# Reading an antibody interface with VPA1222

The starting design is an antibody Fv that sits across the strands of its target, the UPF0213 protein VPA1222. All structures and binding effects here are model predictions, not experimental findings.

Target: MSESVEQHWSVYLIRNNRNALYCGVTNDIERRFKQHQLGKGAKALKGKGPLVLEWSTSFDSKVTAMRAEYFIKQLTKSKKEQLVELKALIAVDDNQQVMFESCSQS

Starting design: VH: EVQLVQSGAEVKKPGSSVKVSCKASGGSSNVPYVSWVRQAPGQGLEWMGVINTVLGKANYAQKFQGRVTITADESTSTAYMELSSLRSEDTAVYYCARPLTRFTPLQSWGQGTLVTVSS VL: NFMLTQPHSVSESPGKTVTISCTRSSGKIHYNYVQWYQQRPGSAPTTVIYEAYFRPSGVPDRFSGSIDSSSNSASLTISGLKTEDEADYYCQSADRILLQKVFGGGTKLTVL

Computed backbone of the complex, before any changes:
Amino acid sequence: MSESVEQHWSVYLIRNNRNALYCGVTNDIERRFKQHQLGKGAKALKGKGPLVLEWSTSFDSKVTAMRAEYFIKQLTKSKKEQLVELKALIAVDDNQQVMFESCSQS
Amino acid sequence: EVQLVQSGAEVKKPGSSVKVSCKASGGSSNVPYVSWVRQAPGQGLEWMGVINTVLGKANYAQKFQGRVTITADESTSTAYMELSSLRSEDTAVYYCARPLTRFTPLQSWGQGTLVTVSS
Amino acid sequence: NFMLTQPHSVSESPGKTVTISCTRSSGKIHYNYVQWYQQRPGSAPTTVIYEAYFRPSGVPDRFSGSIDSSSNSASLTISGLKTEDEADYYCQSADRILLQKVFGGGTKLTVL
Repeated sequence: MSESVEQHWSVYLIRNNRNALYCGVTNDIERRFKQHQLGKGAKALKGKGPLVLEWSTSFDSKVTAMRAEYFIKQLTKSKKEQLVELKALIAVDDNQQVMFESCSQS
Repeated sequence: EVQLVQSGAEVKKPGSSVKVSCKASGGSSNVPYVSWVRQAPGQGLEWMGVINTVLGKANYAQKFQGRVTITADESTSTAYMELSSLRSEDTAVYYCARPLTRFTPLQSWGQGTLVTVSS
Repeated sequence: NFMLTQPHSVSESPGKTVTISCTRSSGKIHYNYVQWYQQRPGSAPTTVIYEAYFRPSGVPDRFSGSIDSSSNSASLTISGLKTEDEADYYCQSADRILLQKVFGGGTKLTVL
């Protein structure tokens, strides 16, 4: 099997004007971010610009990406900030379980 | 598709500075980041830094900290990279590129700007 | 601080398969931050693999990427080599402490 895939789903964090981090999932992150910027995306982001796309990661499965989105939405603000600052990452094990992995020594 | 068009080639003397521009054209920008990468003749790629054009906040590679300043003008959709205290080793092609986020892949690249530093 | 080491050059015949390695000298390699760029002479680089495994739209499926955690390395594999694949290839990763991108030294691919 090829190690590379053509179709992908991305989970992302967007920072709004109140410094809050919004988590979403999409198969076209550039189009979706544009929709958010134009106020045609999530209700939570309408009128909250300027918006900044701070972080994203990709998966080869919609199901895994949706699990990761759900998992990330449950994280505290502090843990979401650690993802943005590259102090942590999202890992997926062989059973497709999503985990928060802190990196104390990168 | 967004295209990145850079300013023309420059010849500079050691000790001076250079400011290279990078203008987005041909559509709306999708993401607010612009990165700068250089390539000395016959050498590899070297990352210089990135700016968030909405927040005006830049991160620089440690090697260039103190000599590089990356800025943006949203009204003209133009980013700038200024490198000071030029040395002959700074002779390179300077590229701008648009990453998806601060630390993700560089997706769209400008055509490059040759800066030659000679005495 | 870390380095990404690539072979200086590789060559192979059209139709064959080549693999270009990228070994990280310290700190664990993480697939999220590994990219591969192709640069033809006189041109700006283009992305052929992002996040170690994924092809951007328009990149042929004969380009693929992988990670080997035991050797702390990433690889770019090009199958069915074509003469247009002759280029320099750069891997890239992130320094998560210094918050900067790091490129490998590059590999010149010759298709003979």

Numbering runs sequentially along each chain, not by an antibody scheme. Heavy-chain Y33, T101 and R102 meet the target strand around L53 to W55, and light-chain N32 and E51 follow it to T57 and S58. Heavy-chain F103 and light-chain Y33, R96 and L99 surround target L86. Each mutant is made from the working design, the best so far.

## 1. Heavy-chain 31, light-chain 96

Changing heavy-chain V to T at position 31 and light-chain R to H at position 96 leaves predicted binding about the same. Heavy-chain T31 only brushes target F33. Light-chain H96 still rests against target L86 and C103 but loses arginine's hydrogen bond to the L86 backbone, suggesting that bond is dispensable. Neither change is kept.

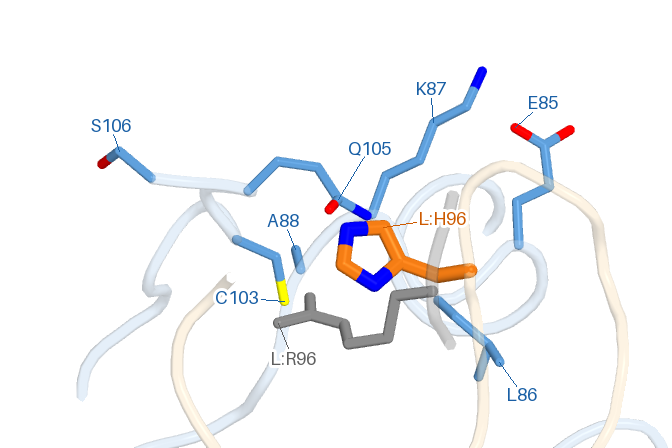
Light-chain R to H at position 96 near target L86 and C103, with the old side chain gray, the new orange and target residues blue. Each close-up shows one of several predicted models, with close polar atoms joined by dashes; the text counts only contacts that most of the models share.

## 2. Light-chain 51 and 53

Judged against the working design, light-chain E to S at position 51 with Y to W at position 53 greatly diminishes predicted binding. The mutant cannot be placed reliably and is dropped. Light-chain Y53 had no stable contact, whereas E51 hydrogen-bonded to both the side chain and backbone of target S58. Serine may be too short to do so.

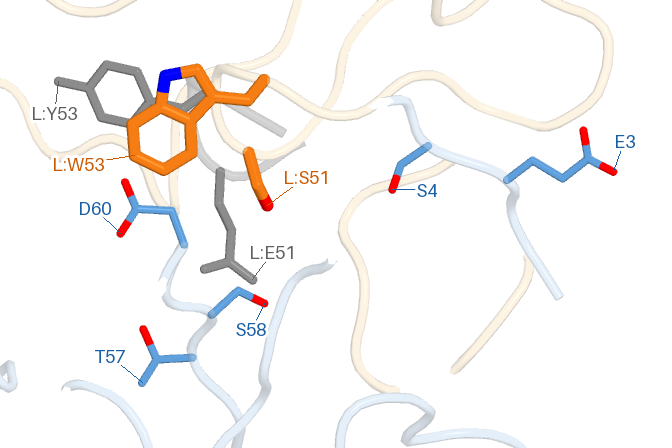
Light-chain E to S at position 51 and Y to W at position 53, near target T57, S58 and D60.

## 3. Heavy-chain 29 and 55, light-chain 31 and 96

This mutant has heavy-chain S to K at position 29 and L to I at 55, plus light-chain Y to N at 31 and R to L at 96; predicted binding falls sharply. Heavy-chain L55 had touched target V52, and light-chain R96 target L86 and C103. Without a dependable pose, the loss cannot be traced, and the working design stands.

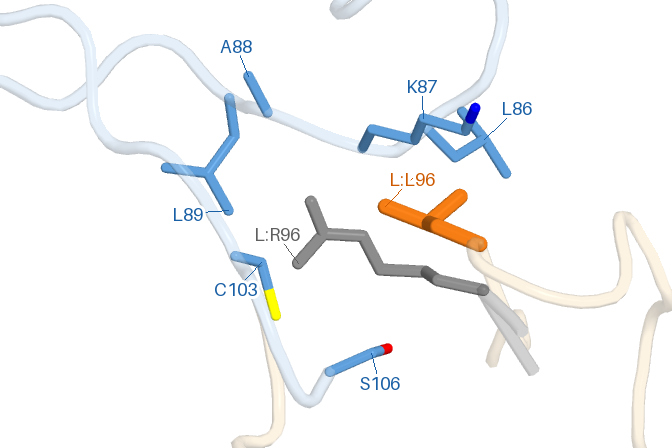
Light-chain R to L at position 96, overlaid on the earlier pose near target L86 and C103.

## 4. Heavy-chain 54, light-chain 96

With heavy-chain V to L at position 54 and light-chain R to Y at position 96, modelled association seems to hold. Heavy-chain L54 only grazes target P50, where valine packed. Light-chain Y96 keeps contact with target L86, so a flat ring can apparently replace arginine's long stem there. Neither change is adopted.

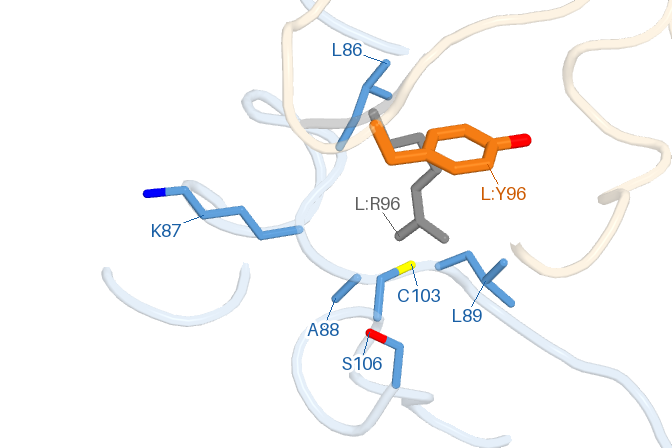
Light-chain R to Y at position 96, near target L86 and C103.

## 5. Heavy-chain 33 and 100, light-chain 31 and 33

The mutant with heavy-chain Y to A at position 33 and L to V at 100, plus light-chain Y to T at 31 and Y to P at 33, ranks far below the working design for predicted binding. Its placement is uncertain, and it is discarded. Alanine cannot reproduce heavy-chain Y33's hydrogen bonds to target L53 and E54, and proline may distort the light-chain loop facing target L86.

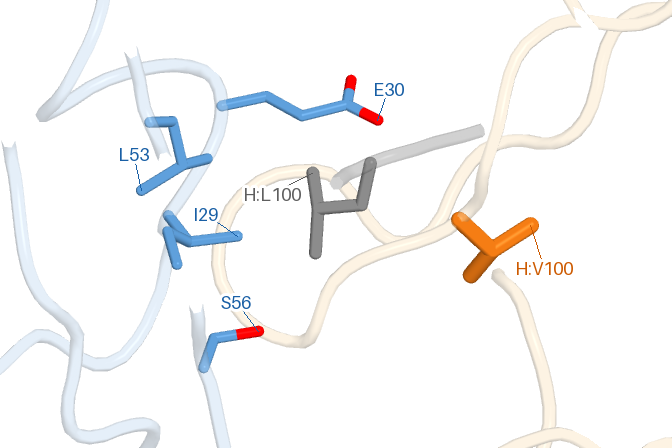
Heavy-chain L to V at position 100, overlaid on the earlier pose near target E30 and L53.

## 6. Heavy-chain 101, light-chain 55

Heavy-chain T to Y at position 101 with light-chain R to N at position 55 makes for a worse predicted binder, which is set aside. Threonine fitted against target L53, E54 and W55; tyrosine touches only L53, perhaps because it is too bulky. Asparagine loses the salt bridge to target E6. The antibody shifts, and light-chain E51 loses its packing against target T57 and S58.

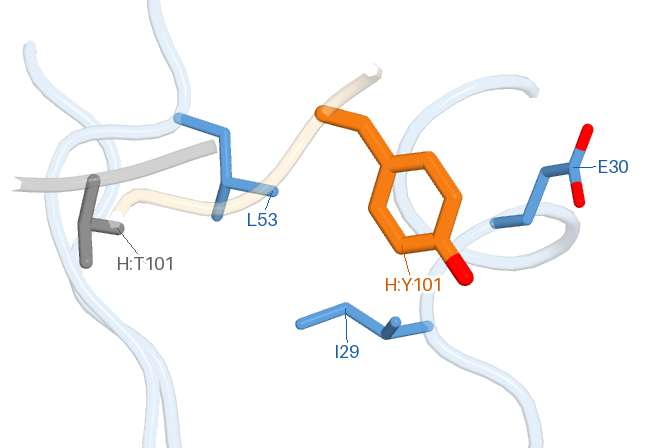
Heavy-chain T to Y at position 101 near target I29, E30 and L53, with the old binder overlaid on the new pose.

## 7. Heavy-chain 29 and 33, light-chain 51 and 96

Heavy-chain S to Y at position 29 and Y to V at 33, with light-chain E to D at 51 and R to S at 96, confer much weaker predicted binding. No convincing pose emerges, and nothing is kept. Side chains that hydrogen-bonded to target E54, S58 and L86 all become shorter, so lost reach is a plausible cause.

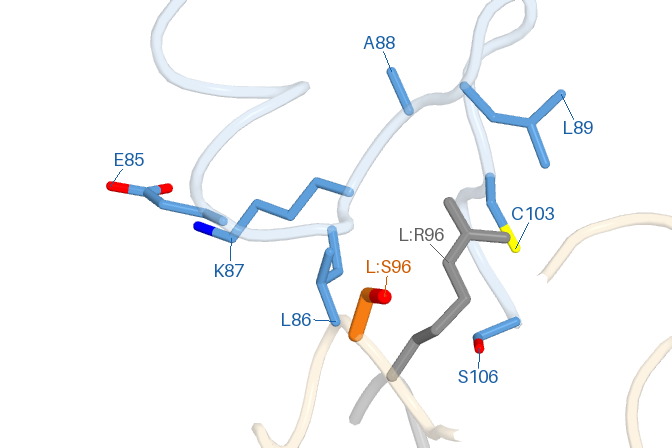
Light-chain R to S at position 96, overlaid on the earlier pose near target L86 and C103.

## 8. Light-chain 27 and 55

This mutant carries light-chain G to S at position 27 and R to S at position 55; computed binding is roughly preserved. Light-chain S27 just reaches target Q105, while S55 gives up the salt bridge to target E6. That bridge therefore seems to matter little, pointing to the heavy-chain change as mutant 6's likelier problem. The working design stays.

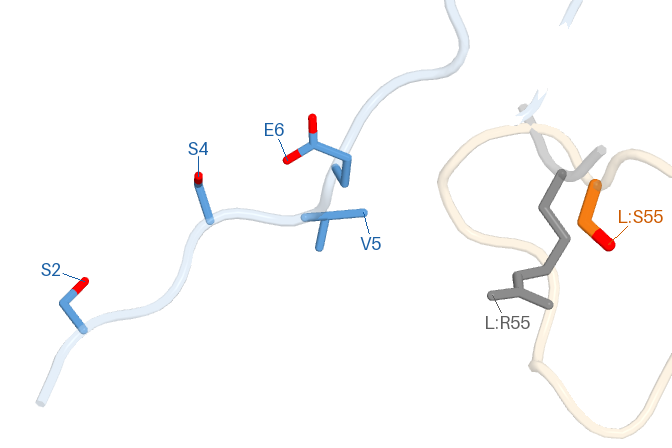
Light-chain R to S at position 55, near target V5 and E6.

## 9. Position 33 of both chains

With heavy-chain Y to G at position 33 and light-chain Y to F at position 33, modelled association seems to deteriorate severely. The mutant has no trustworthy pose and is dropped. Phenylalanine retains a ring for target L86, whereas glycine removes the side chain that bonded to target L53 and E54. Glycine is the stronger suspect, though unproven.

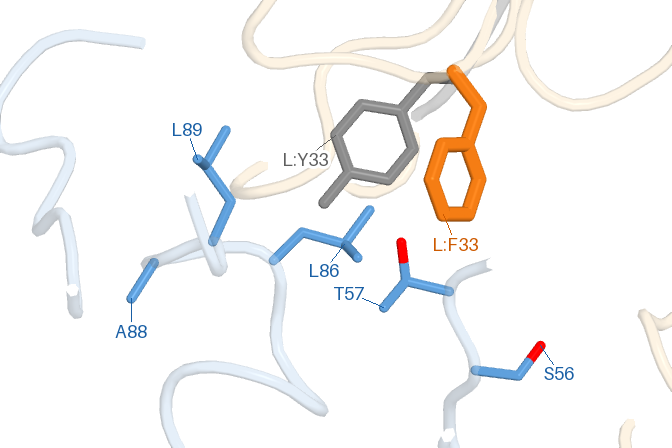
Light-chain Y to F at position 33, overlaid on the earlier pose near target S56 and L86.

## 10. Heavy-chain 103, light-chain 34

Benchmarked against the working design, heavy-chain F to W at position 103 with light-chain V to L at position 34 ranks higher for predicted binding. Both changes carry forward.

Tryptophan stays against target L86 and adds a hydrogen bond to the target V84 backbone, using a ring NH that phenylalanine lacks. Light-chain position 34 has no stable target contact before or after, but may help indirectly: neighbouring Y33 gains a hydrogen bond to target W55, and N32 now meets target L89.

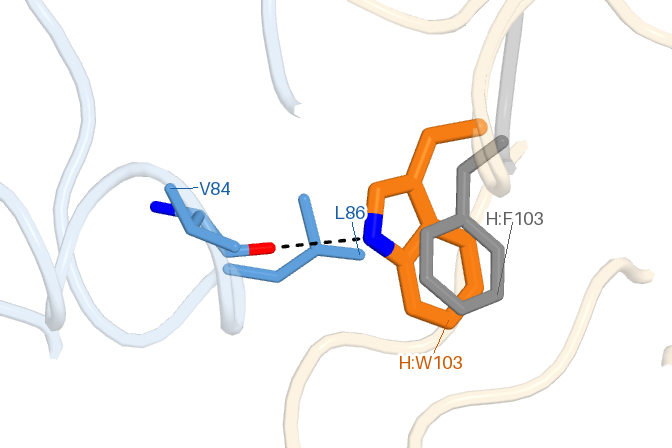
Heavy-chain F to W at position 103, near target V84 and L86.

## 11. Heavy-chain 102, light-chain 33

Heavy-chain R to L at position 102 with light-chain Y to W at position 33 makes for a far worse predicted binder and is not kept. Leucine loses arginine's faint contact with target V84 and E85. Tryptophan retains target L86 but loses the W55 hydrogen bond and L89 packing. Its bulk may drive the accompanying shift, in which heavy-chain Y33 loses its bond to target E54.

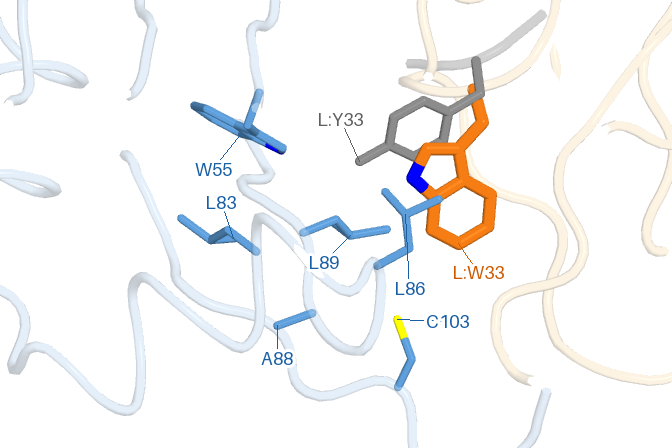
Light-chain Y to W at position 33, near target W55, L86 and L89.

## 12. Heavy-chain 30, 101 and 107, light-chain 97

Heavy-chain N to S at position 30, T to V at 101 and Q to D at 107, with light-chain I to S at 97, diminish predicted binding and are rejected. Valine, similar in shape to threonine, keeps the same strand contacts. The cost may instead lie in lost packing, since heavy-chain S30 retains only a hydrogen bond to target Q37 and light-chain S97 leaves target Q105.

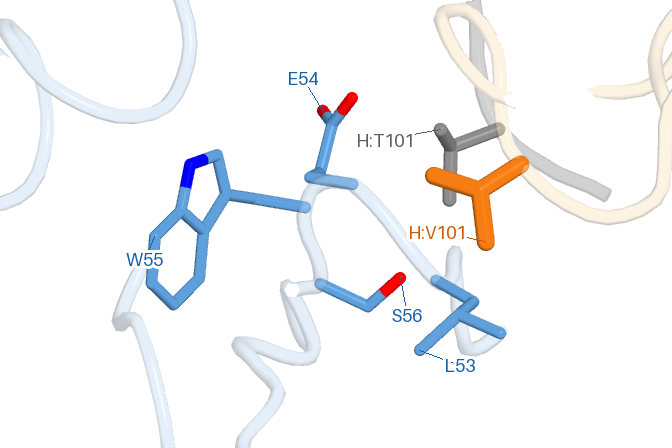
Heavy-chain T to V at position 101, near target L53, E54 and W55.

## 13. Light-chain 31, 50, 53 and 99

This mutant has light-chain Y to Q at position 31, Y to L at 50, Y to K at 53 and L to V at 99; predicted binding is enhanced. It becomes the working design.

The pose shifts. Where tyrosine only skimmed the target, light-chain Q31 lies against target L89 and C103 and hydrogen-bonds to S104. Light-chain K53, at a previously unengaged position, forms a salt bridge with target D60 and bonds through its backbone to target S4 and V5. Light-chain L50 trades a bond to target H8 for packing against Q7, while light-chain V99 makes no stable contact. The flexible polar side chains plausibly help, but no change is isolated.

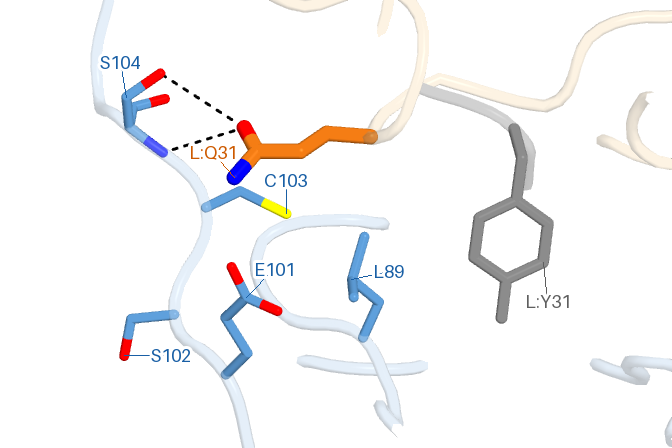
Light-chain Y to Q at position 31 near target L89, C103 and S104, with the old binder overlaid on the new pose.

## 14. Heavy-chain 33, light-chain 28

With heavy-chain Y to F at position 33 and light-chain K to N at position 28, modelled association seems to deteriorate greatly, so neither is kept. Both original residues touched the target only lightly, so their contacts do not explain the drop. Phenylalanine settles against target V52 in a shifted pose, and light-chain Q31 loses its packing with target L89 and C103.

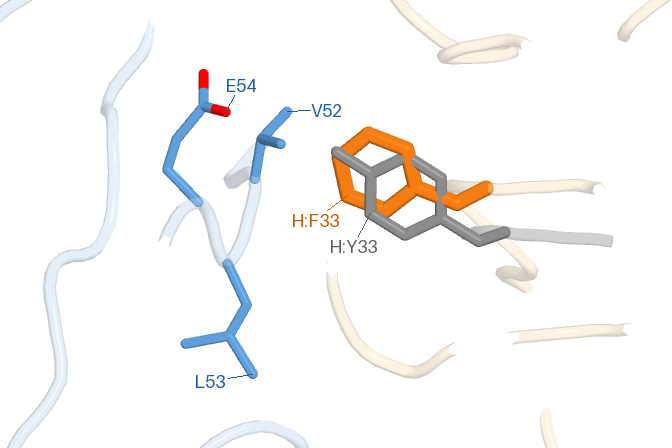
Heavy-chain Y to F at position 33, near target V52, L53 and E54.

## 15. Heavy-chain 54, 55 and 100, light-chain 55

The mutant with heavy-chain V to M at position 54, L to I at 55 and L to V at 100, plus light-chain R to N at 55, ranks far lower for predicted binding and is discarded. Methionine keeps target P50 but loses V52. Light-chain positions 53 and 55 lose their backbone bonds along target S4, V5 and Q7, and heavy-chain R102 loses its salt bridge to target E54. Light-chain R55, replaceable in mutant 8, may matter more in this pose.

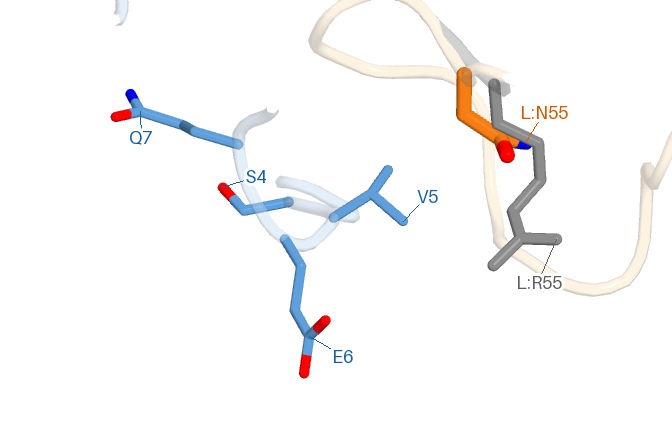
Light-chain R to N at position 55, near target S4, V5 and Q7.

## What this target wants

The best design overall is mutant 13, which includes mutant 10's changes and is predicted to bind far better than the start.

Final design: VH: EVQLVQSGAEVKKPGSSVKVSCKASGGSSNVPYVSWVRQAPGQGLEWMGVINTVLGKANYAQKFQGRVTITADESTSTAYMELSSLRSEDTAVYYCARPLTRWTPLQSWGQGTLVTVSS VL: NFMLTQPHSVSESPGKTVTISCTRSSGKIHQNYLQWYQQRPGSAPTTVILEAKFRPSGVPDRFSGSIDSSSNSASLTISGLKTEDEADYYCQSADRILVQKVFGGGTKLTVL

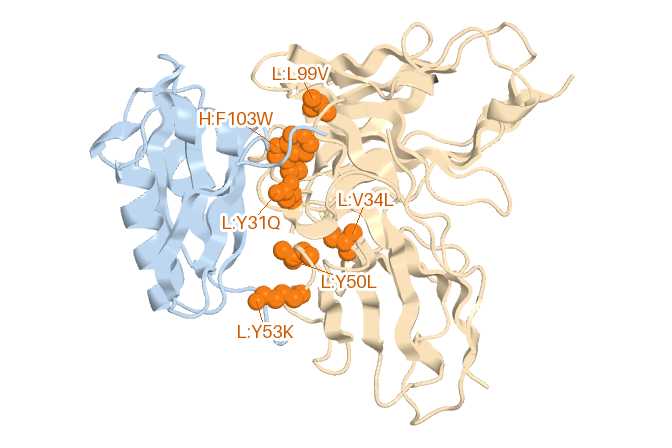
The final complex, with the target pale blue, the binder pale orange and side chains that differ from the start as orange spheres.

Along the target strand from V52 to F59, the predictions favor compact residues at heavy-chain 54 and 101, arginine at heavy-chain 102 facing target E54, and hydrogen-bonding tyrosine and glutamate at light-chain 33 and 51. Around target L86, they favor large side chains that both pack and donate hydrogen bonds, as heavy-chain W103 and light-chain R96 do, although histidine and tyrosine are tolerated at 96 in the starting design.

At the edges, the favored design offers light-chain Q31's amide to target S104 and light-chain K53's positive charge to target D60. Light-chain 53 to 55, including aromatic F54, lie along the target's N-terminal segment.

The predictions discourage replacing heavy-chain Y33, shortening light-chain E51, and enlarging heavy-chain T101 or light-chain Y33. Each warning is an inference, because every mutant combines changes.